# Designing a nanobody against a cyanobacterial 2Fe-2S protein

The target is a 2Fe-2S iron-sulfur cluster-binding protein from Cyanophyceae.

Target sequence: MAHAIVDVPPELEESTEPSTAKASQPAIVTFAKSGKTISCDDSAPILEIAEREGIELDSSCRGGTCGTCKQKLLSGEVRYENEPQALSNGDRQQGYILACSAHPIGPVEIDA

Starting nanobody, numbered sequentially along the chain: QVQLQESGGGLVQAGGSLRLSCAASGRTSSIIAMGWFRQAPGKEREFVAAIFWIGDYTKYVDSVKGRFTISRDNSKNTVYLEMNSLKPEDTAVYYCGANTDRTFHYNRPEEYNYWGQGTQVTVSS

The predicted pose of the binder on its target:
């Protein structure tokens, strides 16, 4: 299973500086209104996952920079690479996430 | 190529229980999810339950939630539907479907790639 690692080249050796980069984790994103479900990994935000699969989310910030990509998480959990500045405490308590920056943790269900 | 074989159907009195099985064979490594659907005479095939291989994530139609449990055998390519508190309206032919596409609608029968032959469940009063 493990393969030899090299720096120069070998093209045969990956320069995994015992790379501490974590492998992506399996995820499932379900869009509850349609039942559309995507088996994927957690490397991309939910908005990007939806767009890759042709699912249009209600969001005027499709560029991913404001609070208008807010979506309700019906079940599951998400994680953020950056603190979600546009999400109020009230939003969080009502189950809202920012789809443009939220990554799925395992199975998640979005009210869209 | 995937082949599905249902079993476990039969006649049962209302309030009773049955366990359906669906064994998958062939190129089973491509399966992403499996589901149970049912069809009563004169009606369209309707979604009952689905299970995804990732995380054993499950979905149910509302009318069976709390009464039916979908599960799978981790060591085999077999999916089960445990049906408890059965009602006459649960009477139908139950079909097992399998999906190999990573993106699909779990509750739409036309999006499942493979189907078994069905097994009859009859719930009498």
């Amino acid at each position: 299973m493990a393969h030899a690692i090299v720096d120069v080249p070998p093209e045969l050796e990956e320069s995994t500086e015992p790379s501490t980069a974590k492998a992506s984790q399996p995820a499932i994103v379900t869009f509850a209104k349609s039942g559309k479900t995507i088996s994927c990994d957690d490397s991309a935000p939910i908005l990007e996952i939806a767009e890759r699969e042709g699912i249009e989310l209600d969001s005027s910030c499709r560029g991913g920079t404001c609070g208008t990509c807010k979506q309700k998480l019906l079940s599951g959990e998400v994680r953020y690479e950056n603190e979600p500045q546009a999400l109020s405490n009230g939003d969080r308590q009502q189950g809202y996430i920012l789809a443009c920056s939220a990554h799925p943790i395992g199975p998640v269900e979005i009210d869209a | 190529q995937v082949q599905l074989q249902e079993s476990g159907g039969g006649l049962v009195q209302a309030g009773g229980s049955l366990r359906l099985s669906c064994a998958a064979s062939g190129r089973t490594s491509s399966i992403i999810a499996m589901g149970w659907f049912r069809q009563a005479p004169g009606k369209e095939r309707e979604f009952v339950a689905a299970i995804f291989w990732i995380g054993d994530y499950t979905k149910y139609v509302d009318s069976v939630k709390g009464r039916f449990t979908i599960s799978r055998d981790n060591s085999k390519n077999t999916v089960y539907l445990e049906m408890n508190s059965l009602k006459p309206e649960d009477t139908a032919v139950y079909y097992c479907g399998a999906n190999t596409d990573r993106t699909f609608h779990y509750n739409r029968p036309e999006e499942y790639n493979y189907w078994g032959q069905g097994t009859q469940v009859t719930v009498s009063s």

Every structure and every effect on binding here is a computational prediction, not a measurement.

## CDR3 beside target residues 34 to 39

Q: The starting nanobody is our template. Its R102 pairs backbones with target S39, H105 rests on target S34, G35 and K36, and N107 grazes that S34. Do R102E, H105W and N107T together compromise recognition?

A: Yes, predicted recognition is severely compromised. The complex has no reliable pose, so we cannot separate the effects of charge reversal, a larger ring and threonine.

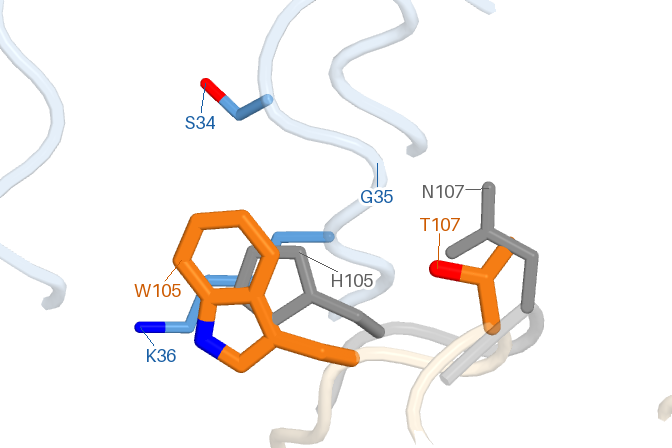
H105W and N107T near target S34, G35 and K36, with old side chains gray, new ones orange and target residues blue. Throughout, dashed lines are the polar contacts of just the one model drawn; the discussion ignores those that don't recur across predictions.

Q: Binder H105 covers target S34 to K36, while binder P109 makes no lasting contact. Is H105Y with P109A worth synthesizing for tighter binding?

A: No, it is predicted to bind worse, and its placement is uncertain. Proline restricts the backbone, so losing it might loosen CDR3, but neither replacement is tested alone.

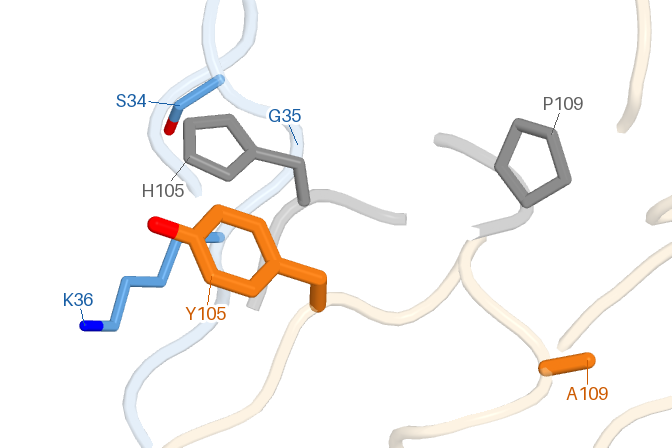
H105Y and P109A near target S34, G35 and K36.

## CDR2 and CDR3 across the target's strands

Q: Binder F52 lies against target I28 and T37, K59 forms a salt bridge with target E109, and H105 meets target S34 to K36. Does binding get better or worse with F52Y, K59Y and H105D?

A: Much worse, the prediction says, with no clear docking. Tyrosine cannot form the salt bridge, which may contribute, as may the smaller, charged side chain at 105.

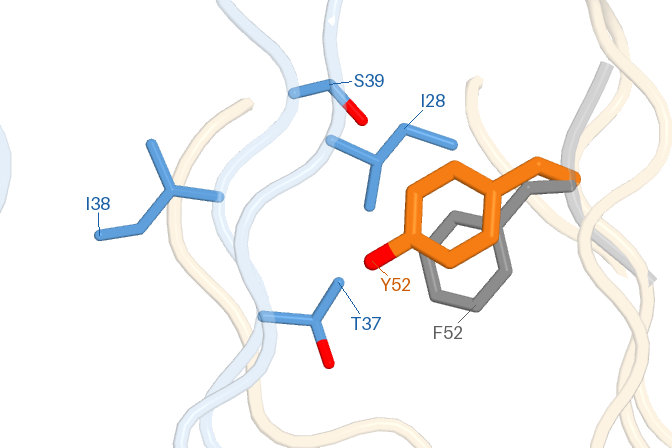
F52Y beside target I28, T37, I38 and S39.

Q: Take the same binder residues, facing target I28 and T37, E109, and S34 to K36 respectively. Do F52T, K59H and H105Y compromise recognition?

A: Yes, a large loss is predicted, and the pose is unresolved. Threonine offers less nonpolar surface than phenylalanine, and the shorter, mostly neutral histidine is probably a poor partner for target E109.

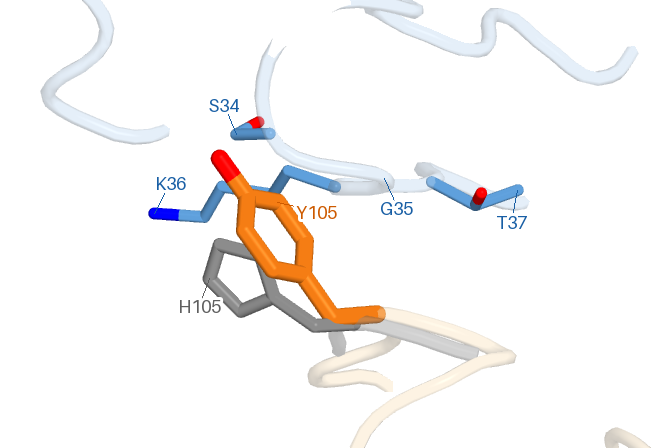
H105Y beside target S34, G35, K36 and T37.

Q: Binder F52 and Y57 both touch target I28. Y57 also contacts target P107 and hydrogen-bonds to target T30. Is F52T with Y57F worth making?

A: No, weaker binding is expected, and no dependable pose emerges. Shrinking F52 may leave a gap over target I28, though its effect cannot be separated from that of Y57F.

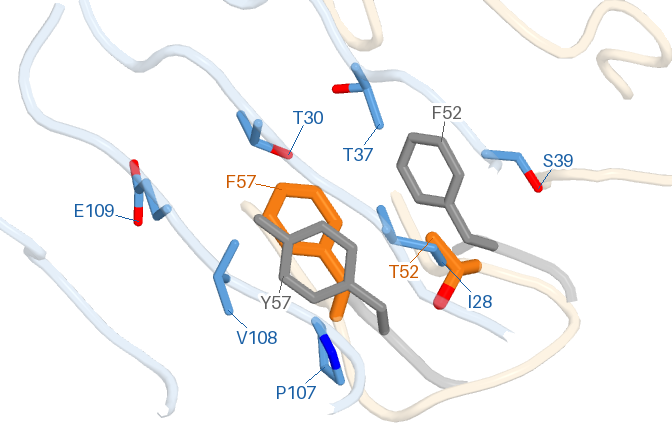
Y57F and F52T near target I28, T30, T37 and P107.

Q: Binder I54 sits on target P26 and I28, and F104 makes a backbone hydrogen bond with target T37. Which way does binding move with I54L and F104G?

A: Sharply downward in the prediction, with no settled pose. Glycine can still form backbone bonds, but its flexibility may disfavor the pairing. Leucine's different branching could also matter.

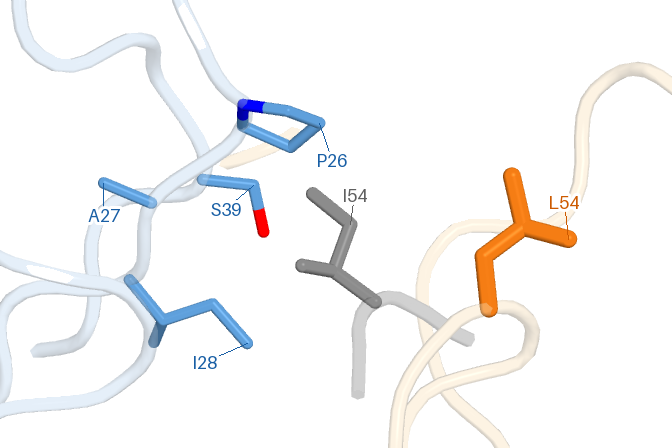
I54L beside target P26, A27, I28 and S39.

Q: Binder I32 brushes target S39, F104 pairs with target T37, and Y106 leans on target G35. Do I32L, F104V and Y106M compromise recognition?

A: Yes, heavily, according to the model, which cannot place the nanobody with confidence. All three new residues are hydrophobic, so the shape of the lost aromatic rings may matter more than greasiness alone.

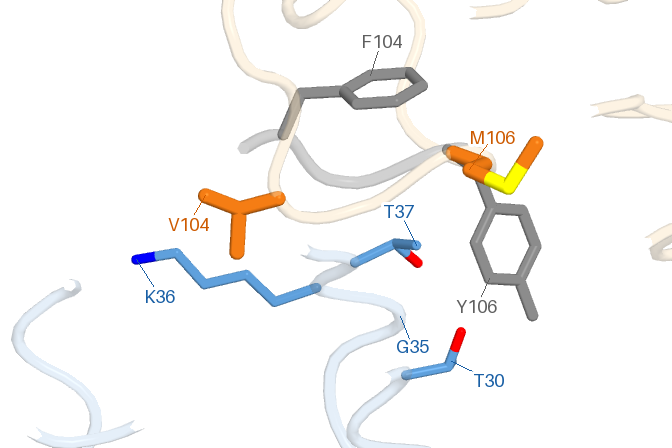
F104V and Y106M near target T30, G35, K36 and T37.

Q: Binder R102 runs alongside target S39, and Y106 contacts target G35. Is R102D with Y106R worth synthesizing?

A: No, it is predicted to bind far worse, and its pose is uncertain. Aspartate tends to disfavor strand-like backbones, and arginine replaces a flat ring with a flexible charge. Either could be responsible.

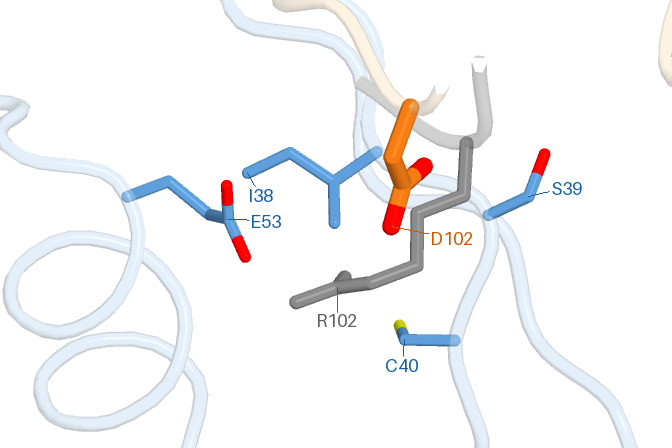
R102D near target I38, S39, C40 and E53.

## Around target I28 and P107

Q: Binder Y57 touches target I28 and P107 and hydrogen-bonds to target T30. Does binding get better or worse with Y57M alone?

A: Much better, by prediction, and this design becomes the template. M57 gives up target I28 and T30, keeps P107 and reaches S75 and V108. Binder I54 adds target A27 and G106, and binder I32 settles on target S39, while binder T103 loses target I38. Flexible, nonpolar methionine probably fits this patch better than a rigid ring, enough to outweigh the lost hydrogen bond.

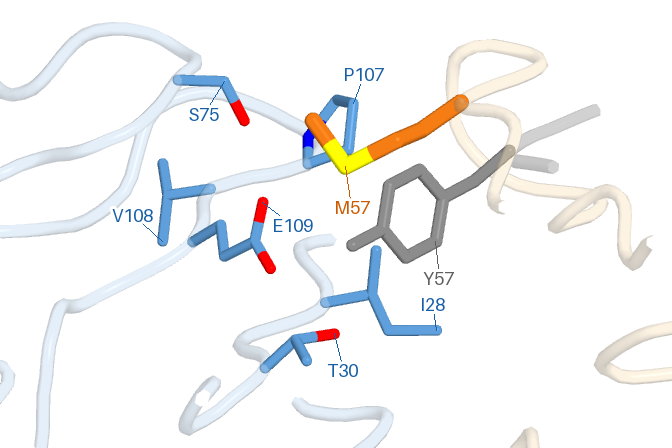
Y57M among target I28, T30, S75, P107 and V108.

Q: Binder F52 covers target I28 and T37, and G55 skims target P107. Binder T103 touches target K36 and E53, hydrogen-bonding to the latter. Do F52Y, G55Q and T103S compromise recognition?

A: Yes, the predicted loss is large, with no trustworthy pose. Glutamine may strain a turn that suits glycine, serine offers less packing surface, and tyrosine brings a hydroxyl to a largely nonpolar contact.

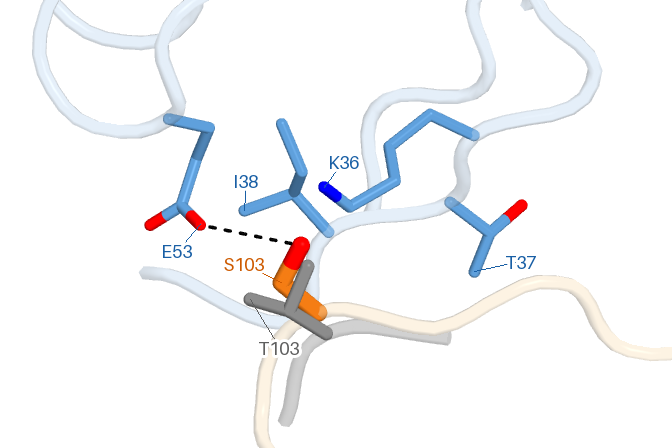
T103S beside target K36, T37, I38 and E53.

Q: Besides F52 on target I28 and T37, the template has I54 on target P26 to I28 and G106, and K59 on target T30 and E109. Is F52Y with I54K and K59R worth making?

A: No, expect much weaker binding. The docking is unresolved, but a lysine charge on the nonpolar patch under position 54 is a plausible cause. F52Y keeps appearing in poor designs, though never alone.

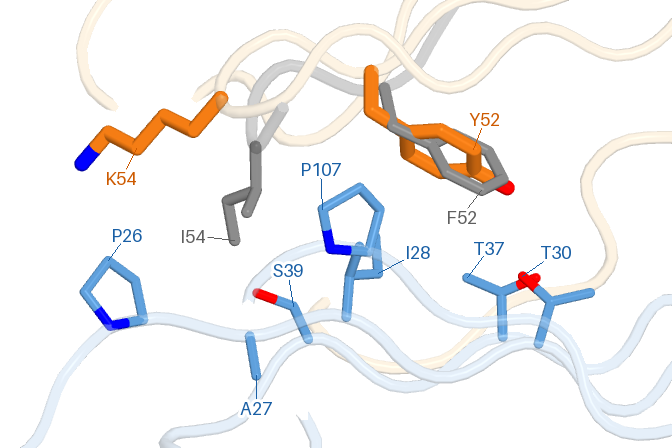
I54K and F52Y near target P26, A27, I28 and T37.

## The CDR3 backbone pairing and its neighbors

Q: Binder R102 and F104 pack against and pair backbones with target S39 and T37 respectively, while H105 covers target S34 to K36. Is binding better or worse with R102K, F104G and H105E?

A: Far worse, most likely, and the model finds no convincing pose. F104G is again a suspect, since it removes the ring and frees the backbone, but the other replacements may share the blame.

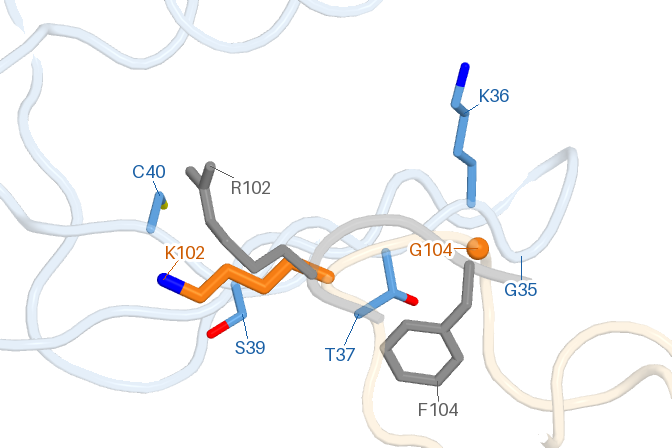
R102K and F104G near target G35, K36, T37 and S39.

Q: Binder R102 also makes a further hydrogen bond to the backbone of target S39, and H105 still lies on target S34 to K36. Do R102E and H105Y compromise recognition?

A: No, predicted recognition improves, and both enter the template. E102 loses that extra bond but keeps the backbone pairing and packing. Y105 covers the same target residues as histidine, perhaps more fully. Binder F104 gains target I28, while binder T103 eases off target E53.

Both replacements appeared in earlier, poorer designs, so their companions or the template may have mattered there. Neither can take sole credit here.

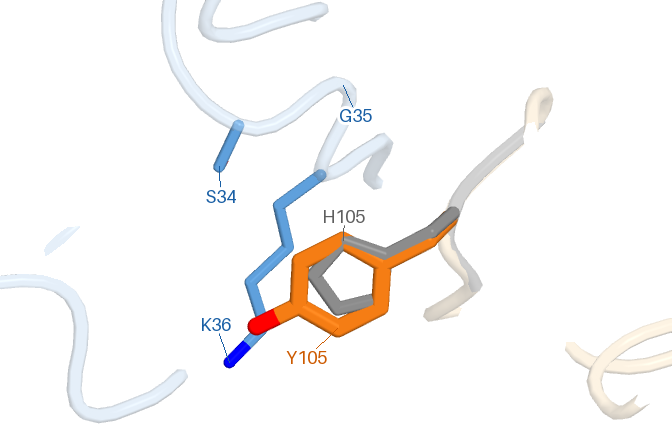
H105Y against target S34, G35 and K36.

Q: Binder I54 contacts target P26 to I28 and G106, F104 lies on target I28 and T37, and Y105 on target S34 to K36. Is I54V with F104M and Y105F worth synthesizing?

A: No, it is predicted to bind much worse, without a well-defined pose. Losing the ring at 104 or the hydroxyl at 105 could explain this, but the replacements are not separated.

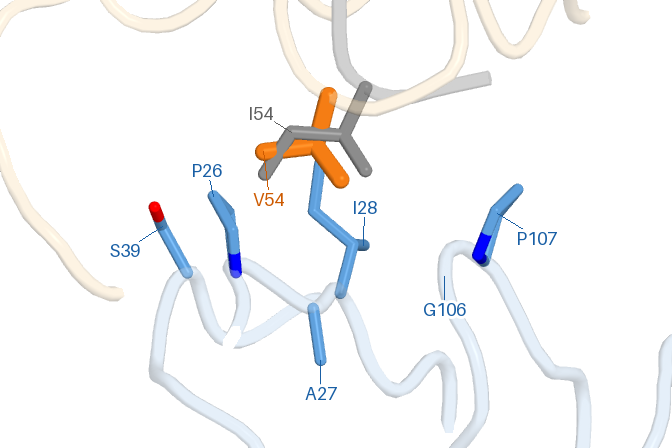
I54V near target P26, A27, I28 and G106.

Q: Binder N99 and D101 have no persistent target contact, and T103 now only grazes target K36, T37, I38 and E53. Can you tell me whether binding gets worse or better with N99T, D101S and T103V?

A: Better, the prediction suggests, and all three join the template. V103 packs against target I38 and E53, while T99 and S101 stay off the target. Swapping threonine's hydroxyl for a methyl plausibly suits I38, though the other two replacements may help by shaping the loop.

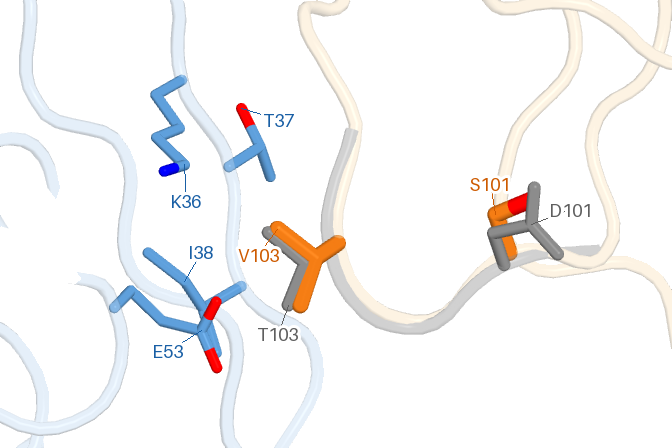
T103V and D101S near target K36, T37, I38 and E53.

Q: Binder R108 makes only glancing contact with target S34. Does R108K compromise recognition?

A: No, predicted recognition is essentially unaffected, and the template stays. K108 keeps the charge but has no stable target contact, suggesting that the touch on S34 contributes little.

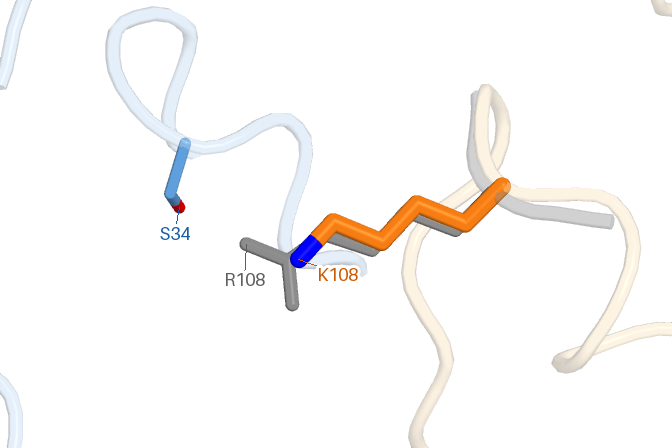
R108K near target S34.

Q: Binder I32 and E102 both rest on target S39, with E102 also pairing backbones, and Y105 covers target S34 to K36. Is I32F with E102T and Y105F worth making?

A: No, it is predicted to bind far worse, although the pose holds. F32 and F105 touch the same target residues as before, and binder V103 adds target K36. T102 keeps the backbone bond but no longer packs on target S39. These small shifts do not explain so large a drop.

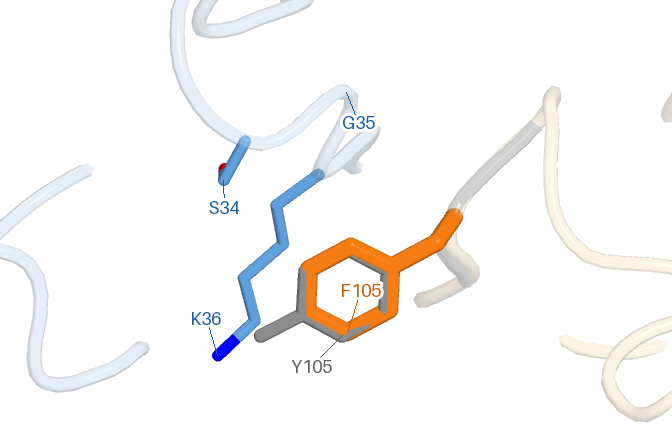
Y105F against target S34, G35 and K36.

Q: Binder F104 packs on target I28 and T37 and hydrogen-bonds to the T37 backbone. Is binding better or worse with F104P?

A: Much worse in the prediction, with no credible pose. Proline lacks a backbone NH, bends the chain and removes the aromatic ring, so it probably disrupts both pairing and packing.

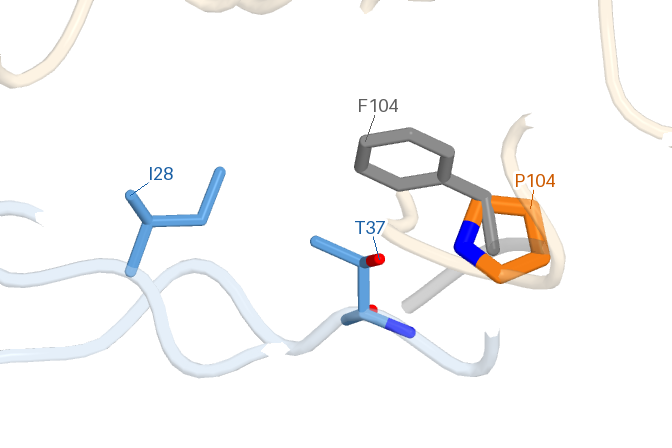
F104P beside target I28 and T37.

Q: Binder I54 sits on target P26, A27, I28 and G106. Does I54V alone compromise recognition?

A: No, predicted recognition is about the same, and the template keeps isoleucine. Valine, similarly branched, reaches the same target residues. This suggests that F104M, Y105F or both drove the earlier loss involving I54V.

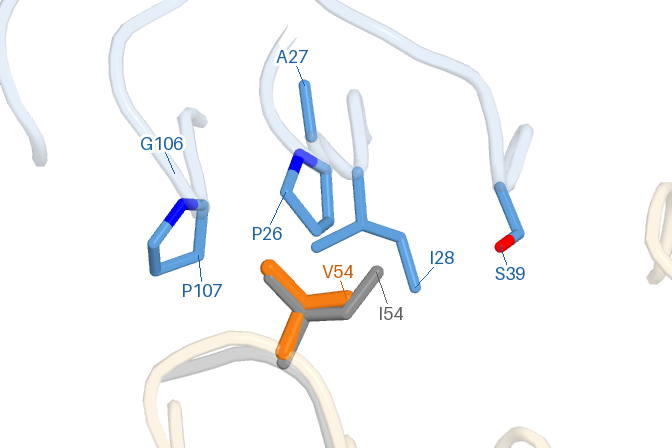
I54V against target P26, A27, I28 and G106.

## The interface as a whole

The best design carries Y57M, N99T, D101S, R102E, T103V and H105Y. It has a confidently modelled interface and is predicted to bind far better than the starting nanobody.

Final sequence: QVQLQESGGGLVQAGGSLRLSCAASGRTSSIIAMGWFRQAPGKEREFVAAIFWIGDMTKYVDSVKGRFTISRDNSKNTVYLEMNSLKPEDTAVYYCGATTSEVFYYNRPEEYNYWGQGTQVTVSS

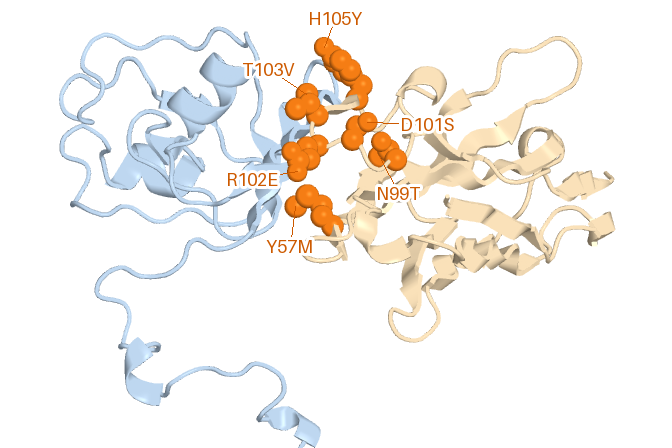
The final complex, with the target pale blue, the binder pale orange and side chains that differ from the start as orange spheres.

In CDR3, the predictions favor backbone pairing of binder E102, F104 and Y106 with target S39, T37 and G35. Position 102 works with a long side chain, either arginine or glutamate, that packs on target S39 alongside binder I32. The best design also has nonpolar valine at 103 against target I38 and E53, phenylalanine at 104 over target I28 and T37, and tyrosines at 105 and 106 around target G35.

In CDR2, they favor phenylalanine at 52 and isoleucine or valine at 54 around target I28, with lysine at 59 facing target E109. Methionine at 57, against target P107 and V108, is the one gain traced to a single replacement.

The clearest thing to avoid is proline at binder position 104. Designs that otherwise replace F104, alter F52, K59 or Y106, put a charge at 54 or carry Y105F also fare poorly in prediction, though always with other replacements present.